# Changing an antibody Fv against a putative pterin-4-alpha-carbinolamine dehydratase

An arginine on a strand of the target stands out at this site, its positive charge met by aspartates of the antibody's heavy chain. The target is a putative pterin-4-alpha-carbinolamine dehydratase from Flavobacteriia. All structures and binding outcomes here are computed predictions, not laboratory measurements.

Target sequence: MEKLTEVQIAEKLKALPHWTFADGYLVSTFQFNDFKECFSAMSRIAFECESHGHHPDWSNRYNRLLIKLITHDAKGVTQKDFDLAGSIEECMISKG

Starting Fv: VH: EVQLQQSGPELVKPGASVKVSCKASGYTSDSFIIYWVKQNHGESLEWIAYIDADFDVSFYNQKFQGKATVTLDKSSSTAFMHLNSLTSEDSAVYYCARDELDGNFWGQGTLVTVSA VL: QAVVTQESALTTSPGETVTLTCRSSTGAIGKYETTNWVQEKPDHLFSGLIGVANKRFPGVPARFSGSLTGDKAVLTITGAQTEDEAIYFCALGFGNVVVFGGGTKLTVL

Co-folded model of the target and the binder:
């Protein structure tokens, strides 16, 4: 998987308004009502990570979740990171 | 209650830099976010950057990328914002705000005036 | 970048219920676009009213409430008082990006 240029990343980020590119990562933060909602979301995201074969660097403190995506083998952000970011956003959308 | 005390007003020439401080006191949480906000002459607010103290990360409004640098000294409970290469467009009142689970607290503002 | 839109000005009277709205150019505001409401009183006195999950911060009068209604975030003042005359800002979080609305100047006559 080929490392994306910053121009390519900027173009692809137009479709992912909750994500930014910072310090070589695709980055987002999410805030939930409480810990159990945060953990439930993390559990749903974990299944997507296994399906993609791709995993984030992430941190959780109570109701907040920091997610950082990078492709280690490419030493940068690739399409794999964008594909996973899209699936993560779908996990966050309320389905009613 | 948390109180935020900002450093005093700055009058500087174009091209100079300023460093605004924001010291928290009172009964504070260890879990918080520090926001920096610009307001021109009582007009709308514009987010500059924030520091997430839980994750030790900072995020910037793209408009201020390269202009502003934010830091946090946890030992002194003081946040800082450094603005470089100042122009007249940077003249404004700058606020820090501390967001905690049980409160959202604002400093008194720091007037920065850039005058030739 | 997203544009966050608020009414520029509203006028109400003491005892009346007034509703302030906050809309995003990106579409409906969901529960994961964090909404914060902030009050600016005269002399540049800022204070937070409503935070995550539309929870009122401690010490904020019960007449202030936040909600998500249809496509937008809403601040309701039930039984407005003269001291509520202020500018009200909403701030929306889009992941780690924050966008302020233009503010609503509320006049209480």
């Amino acid at each position: 998987m080929e490392k994306l240029t910053e121009v390519q990343i900027a173009e692809k980020l137009k479709a992912l308004p909750h994500w930014t590119f910072a310090d070589g990562y695709l980055v987002s933060t999410f805030q939930f009502n409480d810990f159990k909602e945060c953990f439930s979301a993390m559990s749903r995201i974990a299944f997507e990570c296994e399906s993609h074969g791709h995993h984030p660097d992430w941190s959780n403190r109570y109701n907040r979740l920091l997610i950082k995506l990078i492709t280690h083998d490419a030493k940068g952000v690739t399409q794999k990171d964008f594909d996973l970011a899209g699936s993560i956003e779908e996990c966050m959308i309320s389905k009613g | 209650e948390v109180q935020l005390q900002q450093s005093g007003p700055e009058l500087v020439k174009p091209g100079a830099s300023v460093k605004v401080s924001c010291k928290a006191s009172g009964y504070t949480s260890d879990s918080f976010i520090i926001y920096w906000v610009k307001q021109n002459h009582g007009e709308s607010l514009e987010w500059i950057a924030y520091i997430d103290a839980d994750f030790d990360v900072s995020f910037y409004n793209q408009k201020f990328q390269g202009k502003a640098t934010v830091t946090l000294d946890k030992s002194s409970s003081t946040a800082f914002m450094h603005l470089n290469s100042l122009t007249s467009e940077d003249s404004a009142v700058y606020y820090c705000a501390r967001d905690e689970l049980d409160g959202n607290f604002w400093g008194q503002g720091t007037l920065v005036t850039v005058s030739a | 970048q997203a544009v966050v839109t608020q009414e520029s000005a509203l006028t109400t009277s003491p005892g009346e219920t007034v509703t302030l709205t906050c809309r995003s150019s990106t579409g409906a505001i969901g529960k994961y676009e964090t909404t914060n409401w902030v009050q600016e009183k005269p002399d540049h006195l800022f204070s937070g009213l409503i935070g995550v999950a539309n929870k009122r911060f401690p010490g904020v009068p019960a007449r202030f409430s936040g909600s998500l209604t249809g496509d937008k975030a809403v601040l309701t003042i039930t039984g407005a008082q003269t001291e509520d005359e202020a500018i009200y800002f909403c701030a929306l979080g889009f992941g780690n990006v924050v966008v302020f609305g233009g503010g609503t100047k509320l006049t209480v006559l």

Numbering is sequential along each chain, not by an antibody scheme. Binder residues are marked heavy or light, and unmarked numbered residues belong to the target.

Initially, that arginine, Arg64, forms salt bridges with heavy Asp52 and heavy Asp54, while heavy Phe55 lies against it. The light chain reaches His18, the stretch from Gln31 to Asn33, and helical Met92. Each mutant is made from, and compared with, the incumbent, the best design so far.

## Heavy F55Y, light E33D

Problem: What follows from adding a hydroxyl in CDR-H2 and shortening an acid in CDR-L1?

Solution: Predicted affinity falls, so the starting design stays. Heavy Tyr55 hydrogen-bonds to the backbone of Ser59, Arg61 and Arg64, residues the phenylalanine packs against. Light Asp33 loses the glutamate's hydrogen bond to His18. Either change could be responsible.

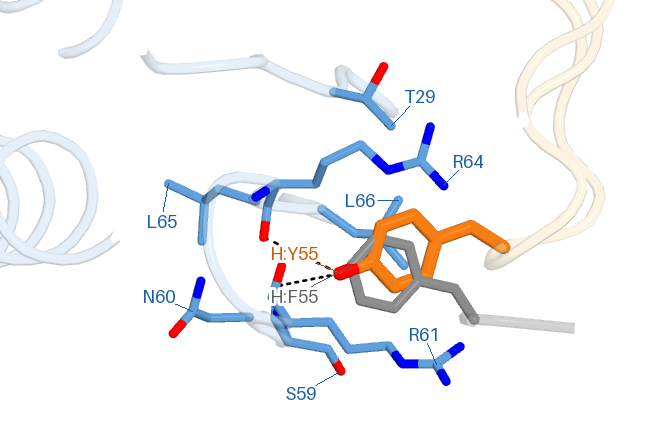
Heavy F55Y, old side chain gray and new orange, with target Ser59, Arg61, Arg64 and Leu66 in blue. Each close-up shows one of several predicted models, with close polar atoms joined by dashes; the discussion ignores those that don't recur across predictions.

## Heavy F55Y

Problem: What does the tyrosine do alone?

Solution: Again predicted affinity falls, and the change is dropped. The same backbone hydrogen bonds form, while packing on Arg61, Arg64 and Leu65 disappears. The bonds probably fail to repay the lost packing and the cost of stripping water from a hydroxyl.

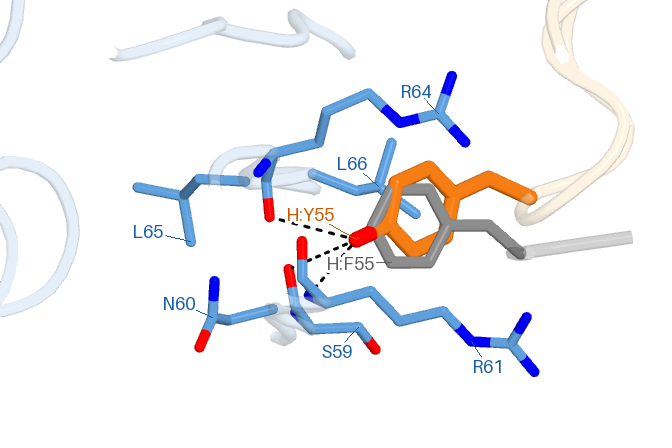
Heavy F55Y beside target Ser59, Arg61, Arg64 and Leu65.

## Light G95L

Problem: How does leucine compare with glycine in CDR-L3?

Solution: Predicted affinity rises, making this mutant the incumbent. Glycine only grazes His18, Ser28 and Thr29, whereas light Leu95 packs against the rings of His18 and Phe30. It likely buries nonpolar surface that glycine, lacking a side chain, leaves uncovered.

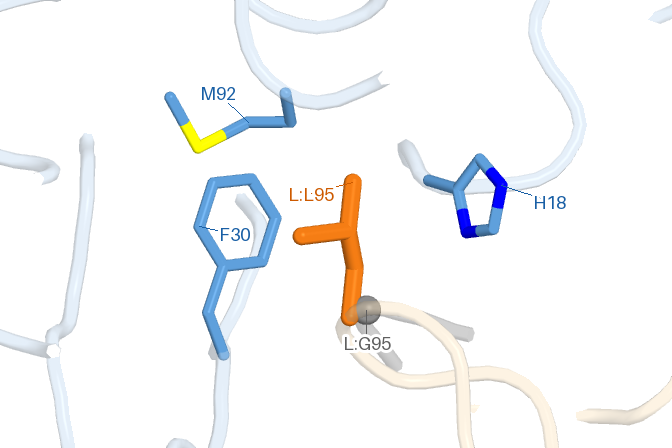
Light G95L near target His18, Phe30 and Met92, with the old binder overlaid on the new pose.

## Heavy Y50K, light F94L, light L95M

Problem: What comes of a CDR-H2 lysine with two nonpolar swaps in CDR-L3?

Solution: Predicted affinity holds about level, and the incumbent stays. Heavy position 50 only brushes Thr29 either way. Light Leu94 gives up packing on His18 and Ile93 but bonds to His18 through its backbone, while light Met95 reaches further, to Glu89 and Met92. Gains and losses may cancel.

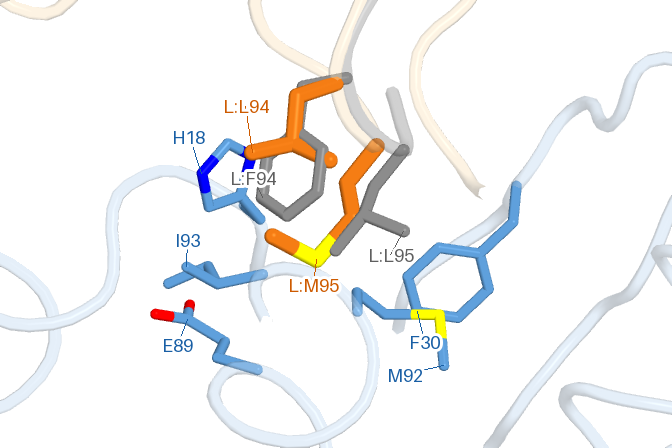
Light L95M and F94L among target His18, Phe30, Glu89, Met92 and Ile93.

## Heavy D30T, light V97I

Problem: What happens when CDR-H1 loses a charge and CDR-L3 gains a carbon?

Solution: Predicted affinity rises, and both changes carry forward. Light Ile97 keeps the valine's contact with His18 and adds Pro17, and nearby light Leu95 picks up Phe32. Heavy position 30 has no lasting contact before or after. Broader packing on the target loop is a plausible cause, though neither change is tested alone.

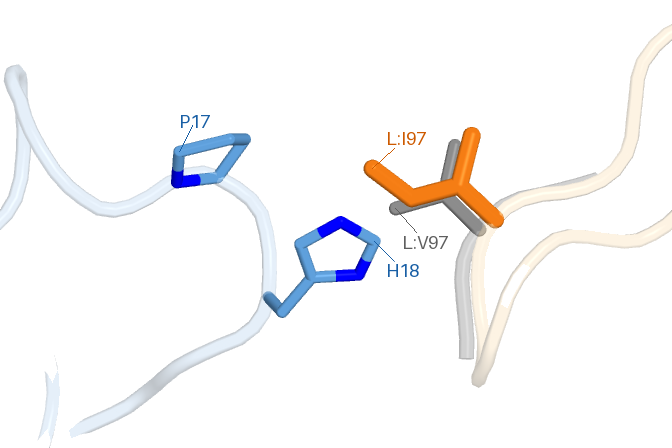
Light V97I beside target Pro17 and His18.

## Light T34Q, F94T, N96T

Problem: How do a glutamine in CDR-L1 and two threonines in CDR-L3 fare?

Solution: Predicted affinity falls sharply, and the mutant is discarded. The pose shifts. Light Thr94 loses the phenylalanine's packing on Met92 and Ile93, light Thr96 keeps only part of the asparagine's hydrogen-bond network, and light Gln34 trades Phe32 for Gln31. Losing hold of the helix may contribute.

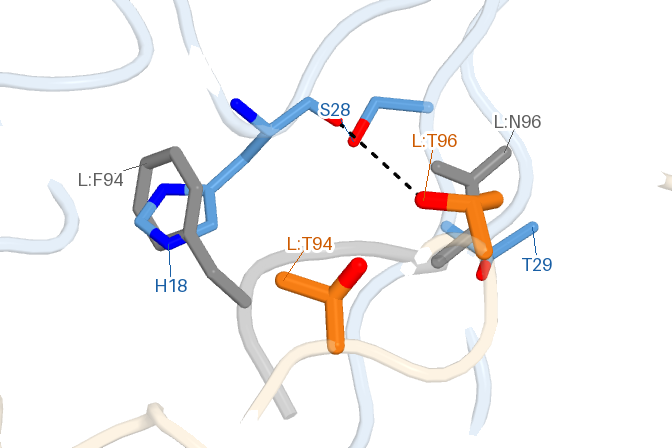
Light N96T and F94T near target His18, Ser28 and Thr29, with the old binder overlaid on the new pose.

## Heavy F59Y, light E33F, light T34I

Problem: What results from a hydroxyl in CDR-H2 and a more hydrophobic CDR-L1?

Solution: Predicted affinity rises, giving a new incumbent. Heavy Tyr59 leaves the phenylalanine's contacts with His18 and Trp19 for Ser28 and Thr29, hydrogen-bonding to the latter's backbone and side chain. Light Ile34 adds packing on Gln31. Light Phe33 retains a bond to Asn33 through its backbone, which needs no particular side chain. The credit cannot be divided.

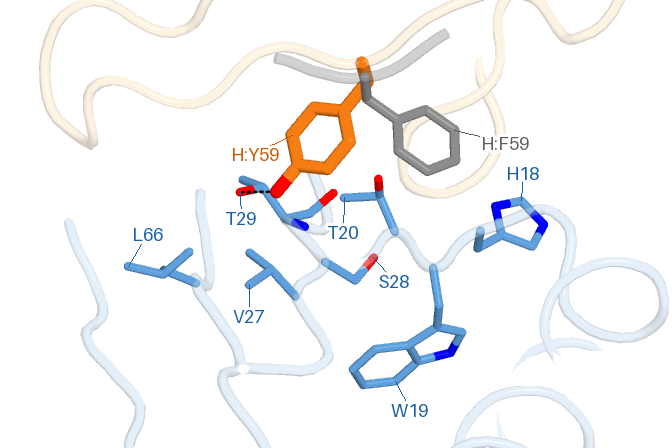
Heavy F59Y among target His18, Trp19, Thr20, Ser28 and Thr29.

## Heavy F55T, light Y32F, light L95F

Problem: What if CDR-H2 loses a ring, CDR-L1 loses a hydroxyl and CDR-L3 gains a ring?

Solution: A steep fall in predicted affinity leaves the incumbent in place. Heavy Thr55 retains only Leu66 from the phenylalanine's broad patch. Light Phe32 cannot make the tyrosine's hydrogen bond to Arg44. Light Phe95 reaches Glu89 and Ile93 but loses the backbone pairing with Gln31. Any of these losses could matter.

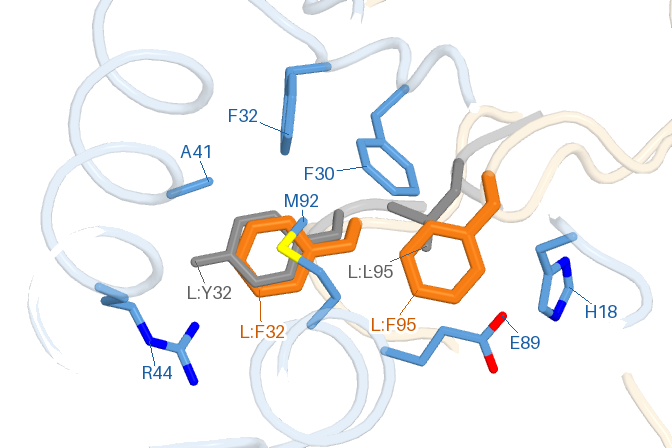
Light L95F and Y32F with target Phe30, Phe32, Arg44 and Met92.

## Light L95T, I97V

Problem: What do two smaller side chains do in CDR-L3?

Solution: Predicted affinity falls a long way, and neither is kept. Light Thr95 still touches His18 and Phe30 but loses Phe32, Met92 and the backbone bond to Gln31. Light Val97 no longer reaches Pro17. Together they appear to underfill this largely nonpolar surface.

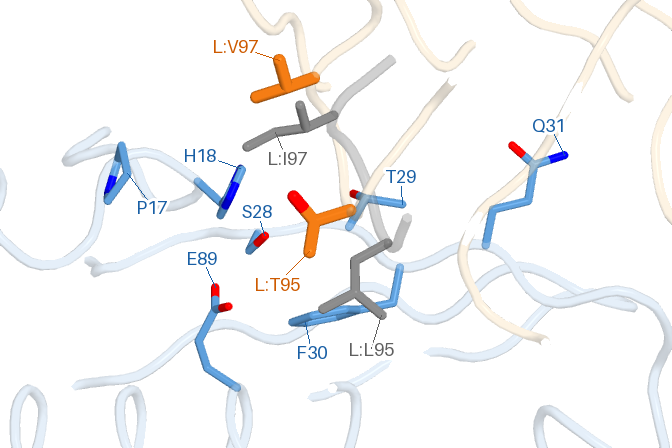
Light L95T and I97V near target Pro17, His18, Phe30 and Gln31.

## Heavy Y50L, heavy F55T, light F94W

Problem: What follows from removing two CDR-H2 rings and enlarging one in CDR-L3?

Solution: The incumbent stays, as predicted affinity falls sharply. The mutant cannot be placed reliably, so its contacts are unknown. The changes replace heavy Phe55 on the strands and light Phe94 on the helix, possibly disturbing both patches at once.

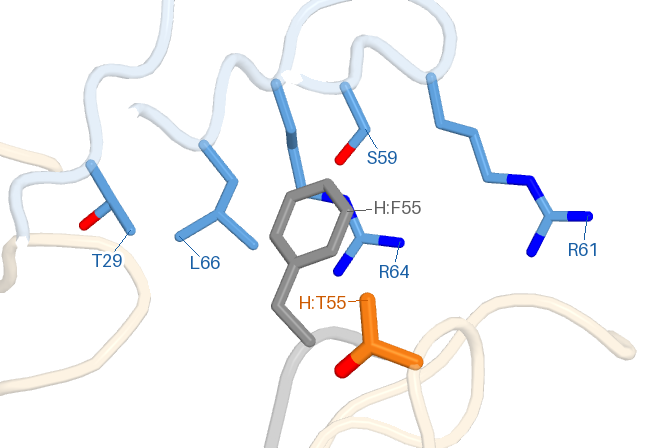
Heavy F55T with target Thr29, Ser59, Arg61, Arg64 and Leu66.

## Heavy D52Y, heavy D54S, light L95A

Problem: How does the Fv respond to neutralizing two CDR-H2 acids and trimming a CDR-L3 leucine?

Solution: Predicted affinity falls heavily, and the mutant is set aside. No dependable pose emerges. Neutral side chains cannot form the incumbent's salt bridges to Arg61 and Arg64, and alanine lacks leucine's reach, but these explanations rest on the old contacts alone.

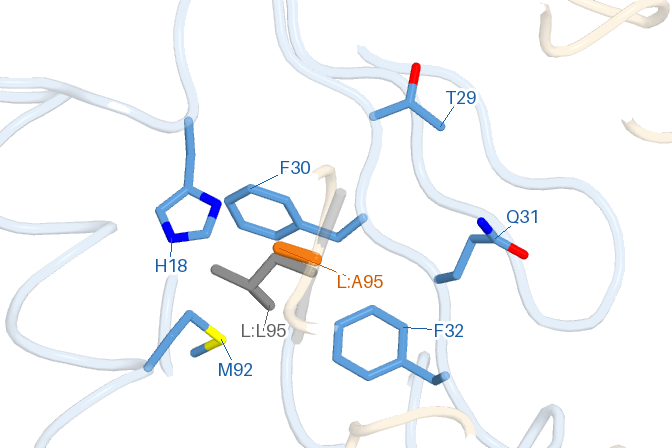
Light L95A, overlaid on the incumbent's pose, near target His18, Phe30, Phe32 and Met92.

## Heavy L101Y, light V52P

Problem: What is the effect of tyrosine in CDR-H3 and proline in CDR-L2?

Solution: Predicted affinity is essentially unchanged, so the incumbent remains. Heavy position 101 still rests on Tyr62, and light position 52 on Asn33. These contacts with target loops seem tolerant of side-chain shape.

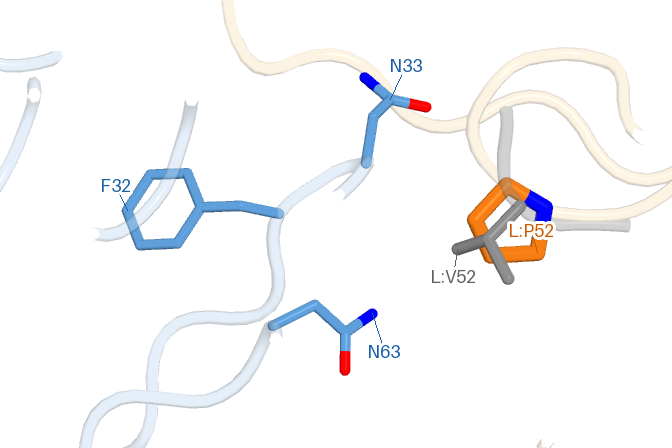
Light V52P beside target Phe32, Asn33 and Asn63.

## Light F94H, L95W, I97D

Problem: How does CDR-L3 fare with histidine, tryptophan and aspartate?

Solution: Predicted affinity falls, and none is retained. Light His94 loses Ile93 and merely grazes Met92. Light Trp95 packs widely and bonds to Ser28 but loses the Gln31 backbone pairing. Light Asp97 exchanges packing on Pro17 and His18 for a hydrogen bond to His18. The new contacts apparently do not make up for the old.

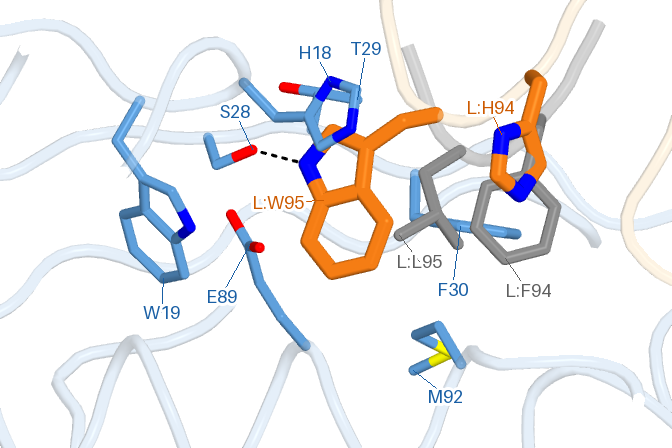
Light L95W and F94H among target His18, Trp19, Ser28, Phe30 and Met92.

## Light K31F

Problem: What happens when a CDR-L1 lysine becomes phenylalanine?

Solution: Predicted affinity falls, so the lysine stays. It scarcely meets Ser40, whereas light Phe31 packs on Lys95, and other contacts appear elsewhere. The contacts do not explain this result.

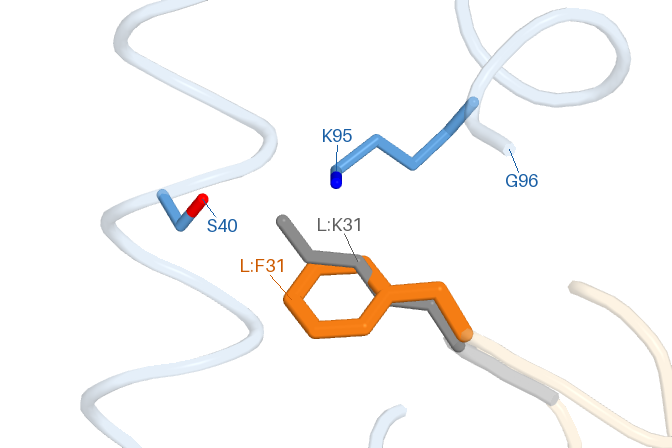
Light K31F with target Ser40, Lys95 and Gly96.

## Heavy D52E, heavy L101H, light L95Y

Problem: What comes of a longer CDR-H2 acid and rings replacing leucines in CDR-H3 and CDR-L3?

Solution: There is a large fall in predicted affinity, and the incumbent stands. Heavy Glu52 preserves the Arg64 salt bridge, and heavy His101 the Tyr62 contact. Light Tyr95 bonds to the Glu89 backbone but loses Phe32 and the Gln31 pairing, while light Lys31 comes near the like-charged Arg44. The light-chain disturbances are plausible, unproven causes.

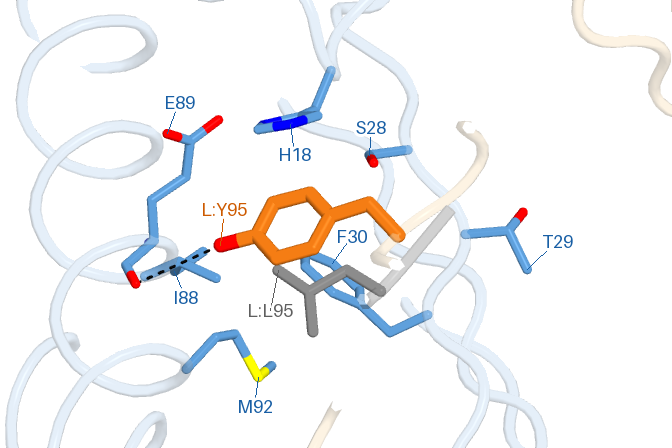
Light L95Y among target His18, Phe30, Glu89 and Met92.

## Heavy Y35T, heavy Y59H, light I34T

Problem: How do threonines in CDR-H1 and CDR-L1 combine with histidine in CDR-H2?

Solution: Predicted affinity barely moves, and the incumbent is kept. Both threonines lose their predecessors' contacts with Gln31, suggesting those are dispensable. Heavy His59 reproduces the tyrosine's hydrogen bonds to Thr29, so another polar ring can apparently serve here.

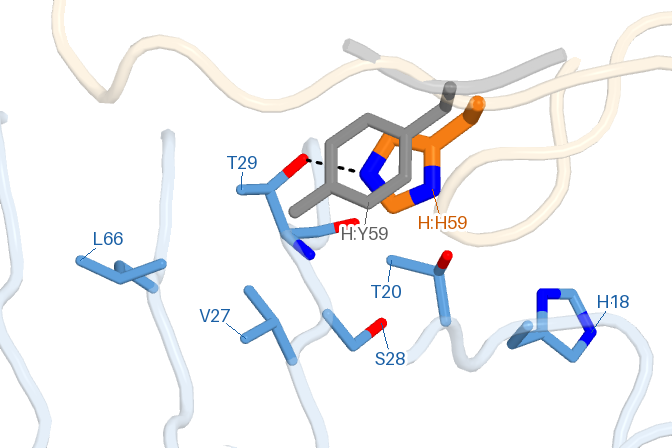
Heavy Y59H beside target Thr20, Ser28 and Thr29.

## Heavy F55G, light F33I, light I97S

Problem: What results from glycine in CDR-H2, isoleucine in CDR-L1 and serine in CDR-L3?

Solution: Predicted affinity falls steeply, and the changes are dropped. Heavy Gly55 gives up nearly all the ring's contacts, and neighboring heavy Asp54 stops packing on Arg61 and Arg64. Light Ser97 bonds to His18 but loses Pro17, while light Ile33 keeps the backbone bond to Asn33. Lost packing is the likely cost.

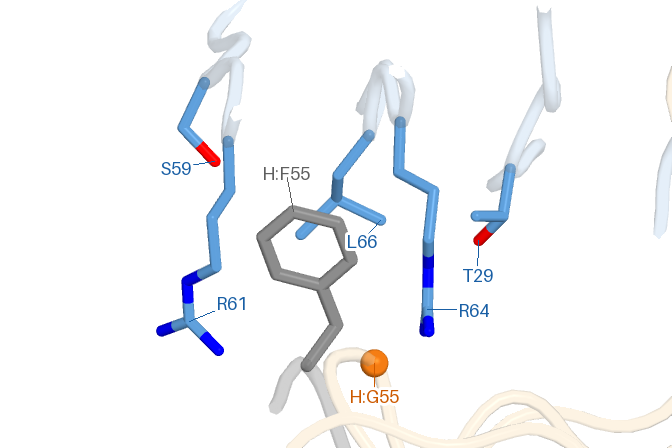
Heavy F55G with target Ser59, Arg61, Arg64 and Leu66.

## Heavy Y59V, light V52Y, light L95P

Problem: What do valine in CDR-H2, tyrosine in CDR-L2 and proline in CDR-L3 do together?

Solution: Predicted affinity falls far below that of the incumbent, which stays. Heavy Val59 touches Thr29 without hydrogen-bonding, and light Tyr52 still meets Asn33. Light Pro95 keeps only Phe30 and loses the Gln31 pairing, perhaps because proline restricts the backbone and has no amide hydrogen to donate.

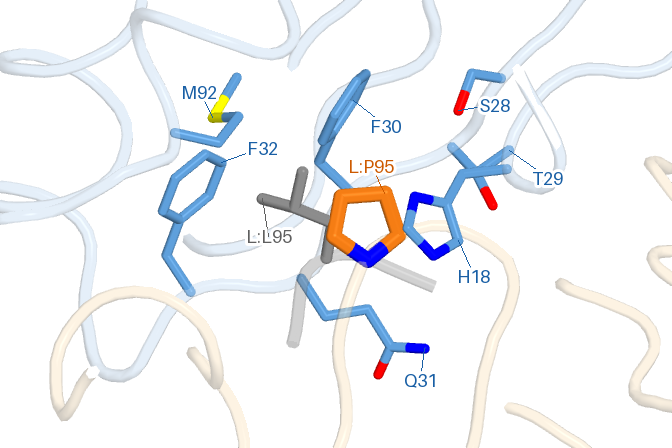
Light L95P near target His18, Phe30, Gln31, Phe32 and Met92.

## What this target wants from a binder

The best design carries heavy D30T and F59Y with light E33F, T34I, G95L and V97I. Its predicted affinity is far above the starting design's, and its interface is modelled with confidence.

Final Fv: VH: EVQLQQSGPELVKPGASVKVSCKASGYTSTSFIIYWVKQNHGESLEWIAYIDADFDVSYYNQKFQGKATVTLDKSSSTAFMHLNSLTSEDSAVYYCARDELDGNFWGQGTLVTVSA VL: QAVVTQESALTTSPGETVTLTCRSSTGAIGKYFITNWVQEKPDHLFSGLIGVANKRFPGVPARFSGSLTGDKAVLTITGAQTEDEAIYFCALGFLNIVVFGGGTKLTVL

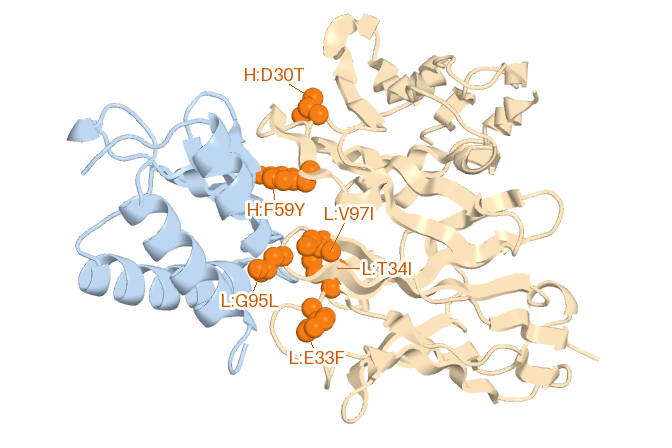
The final complex, target pale blue and binder pale orange, with side chains that differ from the start as orange spheres.

On the heavy chain, the predictions favor acids at 52 and 54 facing the Arg61 and Arg64 patch, with phenylalanine at 55 across the strands. Heavy position 59 appears to suit a ring that can hydrogen-bond to Thr29.

On the light chain, they favor a medium-sized hydrophobic residue at 95, where leucine covers His18, Phe30, Phe32 and Met92 and pairs its backbone with Gln31. Light G95L is the only gain traced to a single change. Evidence from combined changes also supports light Phe94 against Met92 and Ile93, light Ile97 against Pro17, light Asn96 bonding to His18 and Ser28, and light Tyr32 bonding to Arg44.

The predictions disfavor tyrosine at heavy 55 and phenylalanine at light 31, each tested alone. Less directly, they argue against shrinking heavy 55, removing both heavy-chain aspartates, making light 94 or 97 polar, and putting small residues, proline or aromatic rings at light 95. They tend to favor preserving close packing over trading it for new hydrogen bonds.